User: An arginine on one helix of a bacterial DUF3703 domain-containing protein meets all three heavy-chain loops of my antibody Fv. How is the interface arranged around it?

Target: MTGFDPHRLAEERSLELHRRVAAELARDGAIVSRAAERVVAWRASGALHGEYAELWMGLLRGPRGELLRVLVDESEAGRRLRQTSPFSFVVSPRERWGLWREVRERLESGAT

Starting Fv: VH: QVQLQESGPGLVKPSGTLSLTCAVSGGSISSDYDFTWVRQPPGRGLEWIGEISYNGRTNYNPSLKSRVTISVDQSKSQFSLKLTSVTAADTAVYYCLRSIFFEYAWGQGTLVTVSS VL: DIQLTQSPSSLSASVGDRVTITCRASQSILKFLNWYQQKPGKAPKFLIFSTYNLLSGVPSRFSGGGSGTDFTLTISSLQPEDFATYYCQQIVSTPKTFGQGTKVEIK

In silico complex, binder last:
Amino acid sequence: MTGFDPHRLAEERSLELHRRVAAELARDGAIVSRAAERVVAWRASGALHGEYAELWMGLLRGPRGELLRVLVDESEAGRRLRQTSPFSFVVSPRERWGLWREVRERLESGAT
Amino acid sequence: QVQLQESGPGLVKPSGTLSLTCAVSGGSISSDYDFTWVRQPPGRGLEWIGEISYNGRTNYNPSLKSRVTISVDQSKSQFSLKLTSVTAADTAVYYCLRSIFFEYAWGQGTLVTVSS
Amino acid sequence: DIQLTQSPSSLSASVGDRVTITCRASQSILKFLNWYQQKPGKAPKFLIFSTYNLLSGVPSRFSGGGSGTDFTLTISSLQPEDFATYYCQQIVSTPKTFGQGTKVEIK
């Protein structure tokens, strides 16, 4: 971990999480409806700024293929968007911990 | 039917302050909505001025940030724009806008001329 | 700031023509582009959000496309009520800039 960029670790973890979300979306379209409900609730509570809620809702109501591509987009815009993602519920806490560990180990091995 | 109406002085002297209000009628000015100001100089394109979220967070166009203030008065069902130190370049039609997701309501627009 | 450049700045077309307007962003905005129609003396009318999604009441002859930096608005069969100025807007980052506009005139 020492000498390791914490921002890169967080971004790689988020990207890997959303790759799993994209795979689950291919199997279960109801995930989109639940994510939309979370966006609406978070905006109402103040947990999510309205500008990000609009971006997410536009994707969630749009074509499924475009949503899947944006979820794993590696641009700065894609990374920023994932920081506010409504899809954390798709991966259980246990699965997420395992994923977090795997990503850290990959980056610590110097596989750059 | 929700309606938005801009009001304020149509003429402002250079170096003065442009002050506009947007009154919301026929609908709610609840804490769920976002409010935006957009302007359009005569014969030119649209310029985004800034927005205020339903919980008071503001985002301003950086080119105007030091001169612009947007605020909400829920008790009067109004939101407002203040633009200080105006010049002729601030002459434009000013539009107010209320939104929640993809439900947008625009004001009719009001011309503000900056001239001595 | 993200600049949006529309092409063409103006065009003339006949009723029934297919019209395509382009909007190019100075950097990727993913899918986060809106389209507006404005007639003289009127407030803009929202047509399309997030590249593809027509608002309720917008005729199906309007469609949007593109991604990343290159976007289009298409009118499949131009009608007399479609002459107006069209604006794109990006909403991914502050300031939420507009394109300079494309004026569509009927011959």

Reply: That is target R43, with each chain numbered sequentially rather than by an antibody scheme. The heavy chain also reaches target E51 and E54, while the light chain covers a hydrophobic patch around target L55, L59 and L81. All structures and binding outcomes here are computed, and only experiments could confirm them.

User: Should I expect light-chain F32→Y to leave binding intact, or change it?

Reply: Change it, much for the worse, by prediction. In CDR-L1, F32 rests against target L55, L59 and L81. The tyrosine candidate has no reliable pose, but those leucines plausibly offer a hydroxyl no partner.

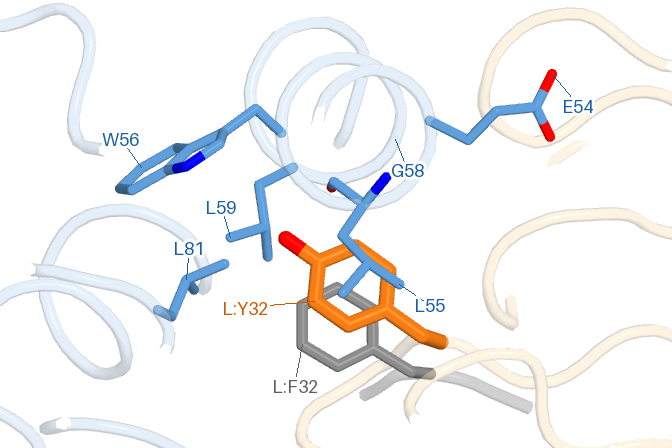
Light-chain F32→Y overlaid on the earlier pose, with the old side chain gray, the new one orange and target residues, including L55, L59 and L81, blue. These views use one predicted model apiece and draw its polar contacts as dashes; some don't hold up in repeat predictions, and the text doesn't count them.

User: My colleague thinks heavy-chain S99→I binds more poorly than the baseline, our best design so far. Is that true?

Reply: Yes, predicted binding is weaker. This CDR-H3 serine only grazes target R43. Isoleucine makes a backbone hydrogen bond to it and lies against target E54, but heavy-chain Y104 loses its hydrogen bond to E54, and heavy-chain I100 leaves R43. A branched hydrocarbon may disturb this polar spot.

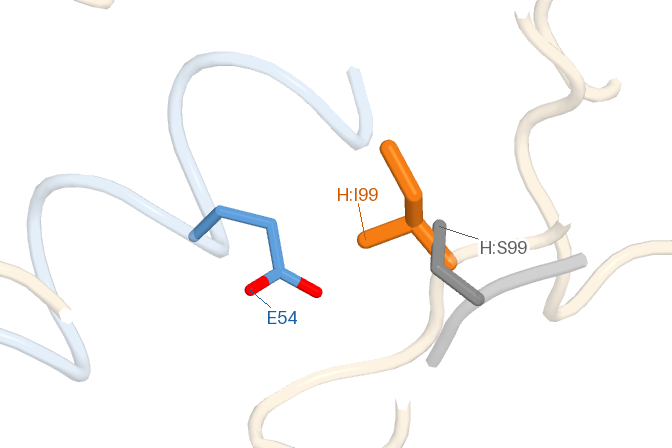
Heavy-chain S99→I beside target E54.

User: Is combining heavy-chain D34→N and N59→E with light-chain Y52→F likely to harm binding?

Reply: Yes, the predicted harm is large, and no dependable pose emerges. In the baseline, heavy-chain D34 forms a salt bridge with target R43, heavy-chain N59 brushes target E51, and light-chain Y52 contacts target P63 and E66. Removing a charge pair or placing two acids together could hurt, though no edit can be singled out.

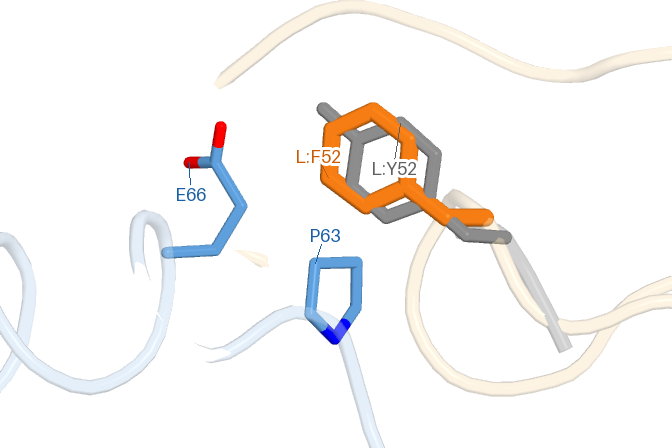
Light-chain Y52→F with target P63 and E66.

User: Would heavy-chain S99→K, I100→R and F101→Y together preserve binding, or change it?

Reply: Change it for the better, as modelled, so this candidate becomes the baseline. In CDR-H3, K99 gains a salt bridge to target E54, R100 gives up isoleucine's contact with target R43, and Y101 retains only target A53 and M57 from phenylalanine's broad footprint. Light-chain K96 also pairs with target E51. Better charge matching may explain the gain, but the edits share the credit.

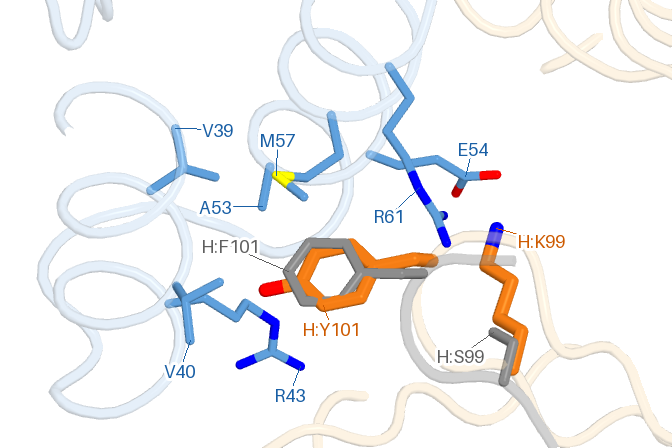
Heavy-chain F101→Y and S99→K among target residues including R43, A53, E54 and M57.

User: Is light-chain L30→Y likely to be harmful?

Reply: Yes, computed binding falls sharply. This CDR-L1 leucine lies against target V70, D73 and A77. Tyrosine keeps those contacts and adds a hydrogen bond to D73, so the contacts don't explain the loss.

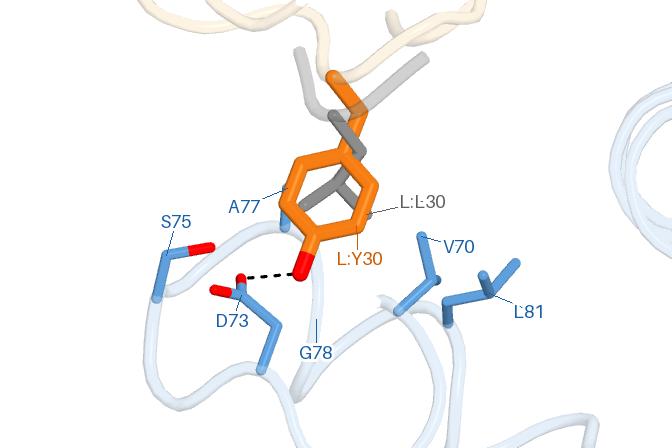
Light-chain L30→Y near target V70, D73 and A77.

User: Should I expect heavy-chain F102→Y to alter binding?

Reply: It is predicted to leave binding intact. The CDR-H3 ring stays against target E54 and G58, exchanging contact with target M57 for a hydrogen bond to E54's backbone. The trade appears even, and the baseline keeps phenylalanine.

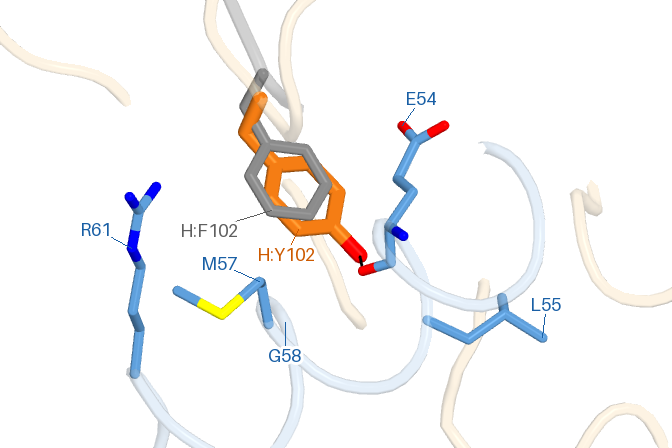
Heavy-chain F102→Y alongside target E54, M57 and G58.

User: My colleague suspects heavy-chain D34→W weakens binding. What is your opinion?

Reply: The prediction agrees, by a wide margin. Tryptophan touches target G50 but forfeits this CDR-H1 position's salt bridge to target R43. Heavy-chain S31 and Y33 also lose their backbone hydrogen bonds to that arginine, suggesting that the small acid helps hold the loop around it.

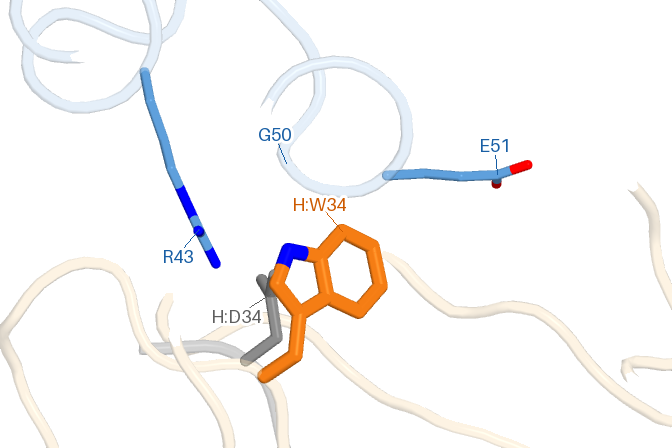
Heavy-chain D34→W with target R43, G50 and E51.

User: Are heavy-chain D32→Q, K99→S and Y101→V together likely to hurt?

Reply: Yes, expected binding is far weaker, and the candidate cannot be placed reliably. D32 only skims target R43, whereas K99 pairs with target E54 and Y101 covers target A53 and M57. Losing the positive charge and the ring may matter, but these effects cannot be separated.

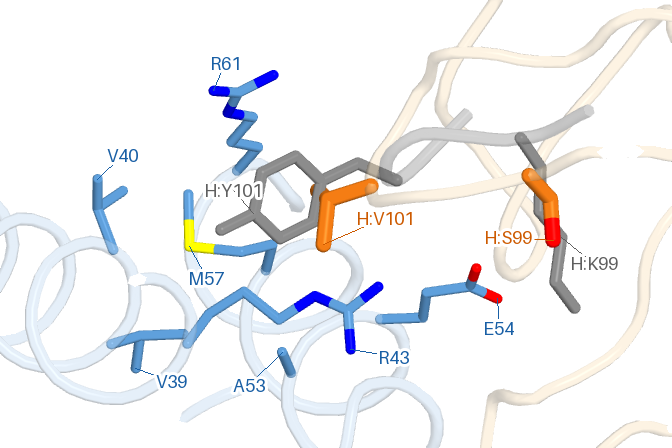
Heavy-chain Y101→V and K99→S amid target residues including A53, E54 and M57.

User: Will light-chain S93→T leave binding intact, or shift it?

Reply: Leave it intact, by prediction. This CDR-L3 serine scarcely reaches target R80, and threonine makes no lasting contact, so the extra methyl probably has little to act on. Serine stays.

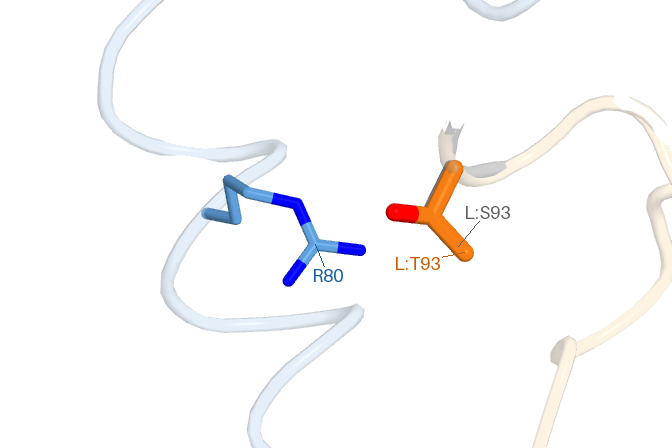
Light-chain S93→T near target R80.

User: Does light-chain V92→L bind more poorly than the baseline, as my colleague believes?

Reply: No, it is predicted to bind more strongly and is carried forward. Valine in CDR-L3 lightly touches target L55, A77 and R80, and leucine just grazes the first two. Heavy-chain Y101 gains contact with target V40, so the longer side chain may subtly reseat the Fv, though its own contacts don't explain the gain.

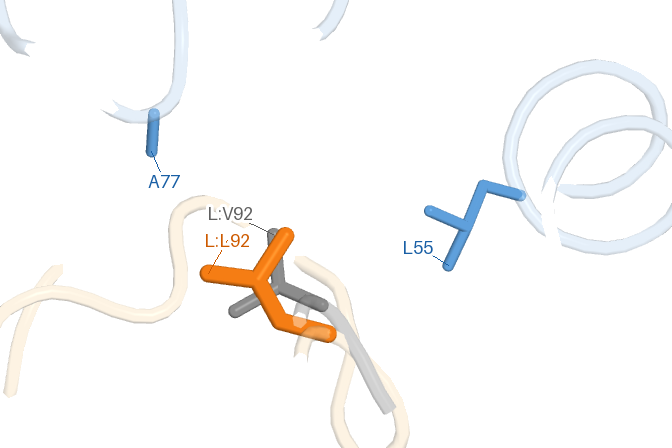
Light-chain V92→L beside target L55 and A77.

User: Is heavy-chain D32→W likely to damage binding?

Reply: Yes, modelled binding weakens. Where aspartate only brushes target R43, tryptophan makes a backbone hydrogen bond to it and leans on target V40 and A44. Heavy-chain F102 loses target G58, but contacts mostly grow, leaving the decline without a clear cause.

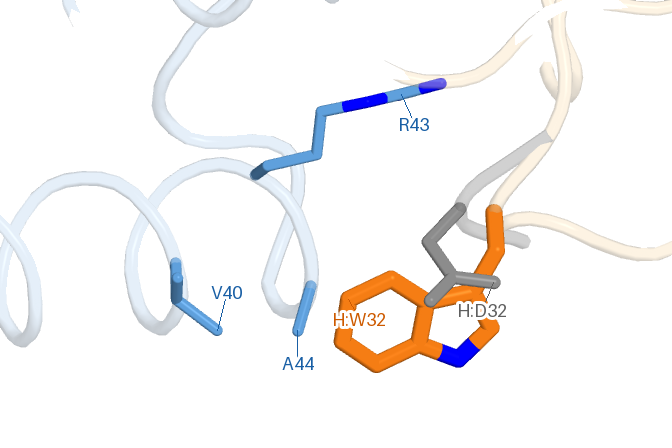
Heavy-chain D32→W with target V40, R43 and A44.

User: Should I expect light-chain K31→P to maintain binding, or change it?

Reply: Change it for the better, according to the prediction, and proline joins the baseline. Lysine's salt bridge to target E66 disappears, while proline nestles against target L59, E66 and V70. Heavy-chain D32 also engages target R43 and A44. A compact nonpolar residue may suit this edge of the hydrophobic patch better than a long charged one.

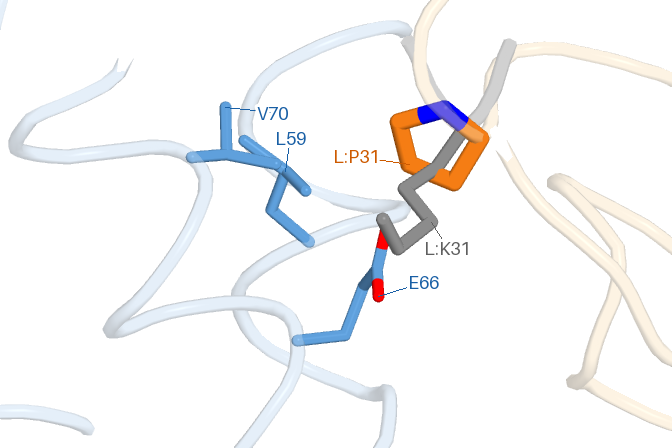
Light-chain K31→P against target L59, E66 and V70.

User: My colleague expects poorer binding from light-chain N53→Q. Do you agree?

Reply: No, computed binding is comparable. This CDR-L2 asparagine hydrogen-bonds to the backbone of target G58 and G62. The longer glutamine bonds to the backbone of target R61 instead, and both rest against that residue. Asparagine stays.

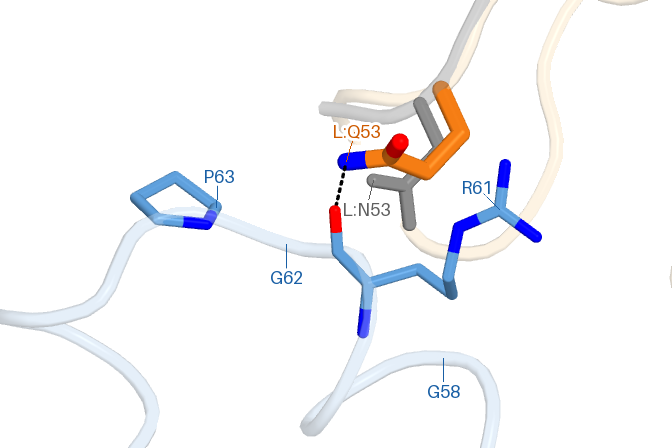
Light-chain N53→Q near target G58, R61 and G62.

User: Is light-chain N53→L likely to be harmful?

Reply: No, it is predicted to be neutral, and the baseline stands. Leucine replaces the hydrogen bonds with packing against target G58, R61 and G62, which suggests those bonds are dispensable.

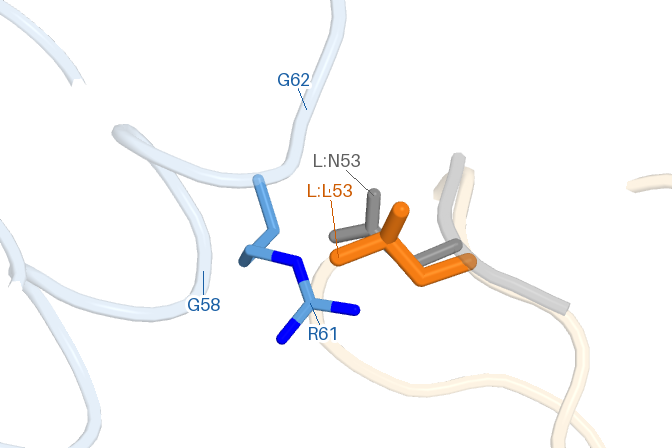
Light-chain N53→L beside target G58, R61 and G62.

User: Would light-chain P31→V leave binding intact, or change it?

Reply: Leave it intact, as modelled, so proline remains. Valine keeps contact with target E66 but not L59 or V70, and light-chain S67 loses its hydrogen bond to E66. Proline's advantage over lysine may therefore owe more to being small and uncharged than to its ring or extra contacts.

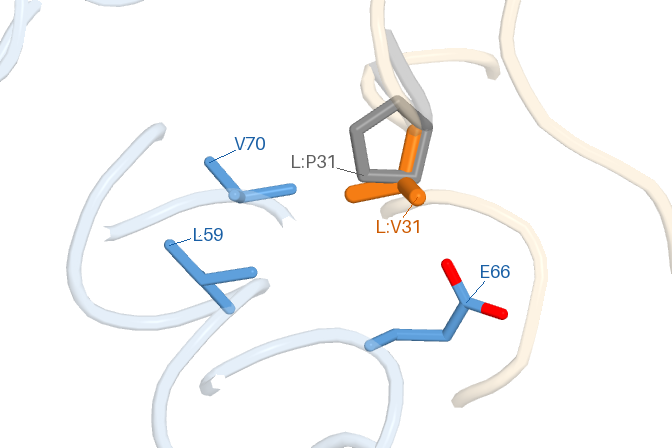
Light-chain P31→V with target L59, E66 and V70.

User: Which candidate is best overall?

Reply: The one carrying heavy-chain S99→K, I100→R and F101→Y with light-chain V92→L and K31→P. Its interface is confidently modelled, and its predicted binding is far better than the starting design's.

Its sequence: VH: QVQLQESGPGLVKPSGTLSLTCAVSGGSISSDYDFTWVRQPPGRGLEWIGEISYNGRTNYNPSLKSRVTISVDQSKSQFSLKLTSVTAADTAVYYCLRKRYFEYAWGQGTLVTVSS VL: DIQLTQSPSSLSASVGDRVTITCRASQSILPFLNWYQQKPGKAPKFLIFSTYNLLSGVPSRFSGGGSGTDFTLTISSLQPEDFATYYCQQILSTPKTFGQGTKVEIK

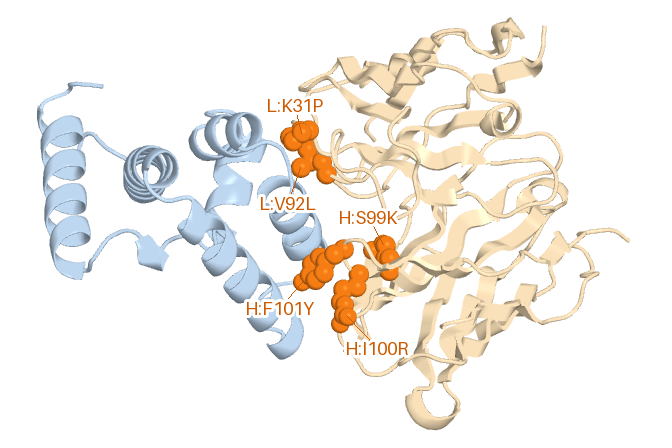
The final complex, with the target pale blue, the binder pale orange and side chains that differ from the start as orange spheres.

User: What does this target want from a binder?

Reply: The predictions favor matched charges on one side: an acid at heavy-chain 34 for target R43, with heavy-chain R57 facing target E51. In CDR-H3, they favor K99, R100 and Y101 as a set, although K99's salt bridge is not evident in the final complex. The ring at heavy-chain 101 spans target V40, R43, A53, E54 and M57.

On the hydrophobic side, they favor phenylalanine at light-chain 32, leucines at light-chain 30 and 92, and a compact nonpolar residue at light-chain 31. Light-chain 53 and 93 and heavy-chain 102 tolerate the edits tried.

They disfavor tyrosine at light-chain 30 or 32, tryptophan at heavy-chain 32 or 34, and isoleucine at heavy-chain 99, even where the larger side chain adds contacts.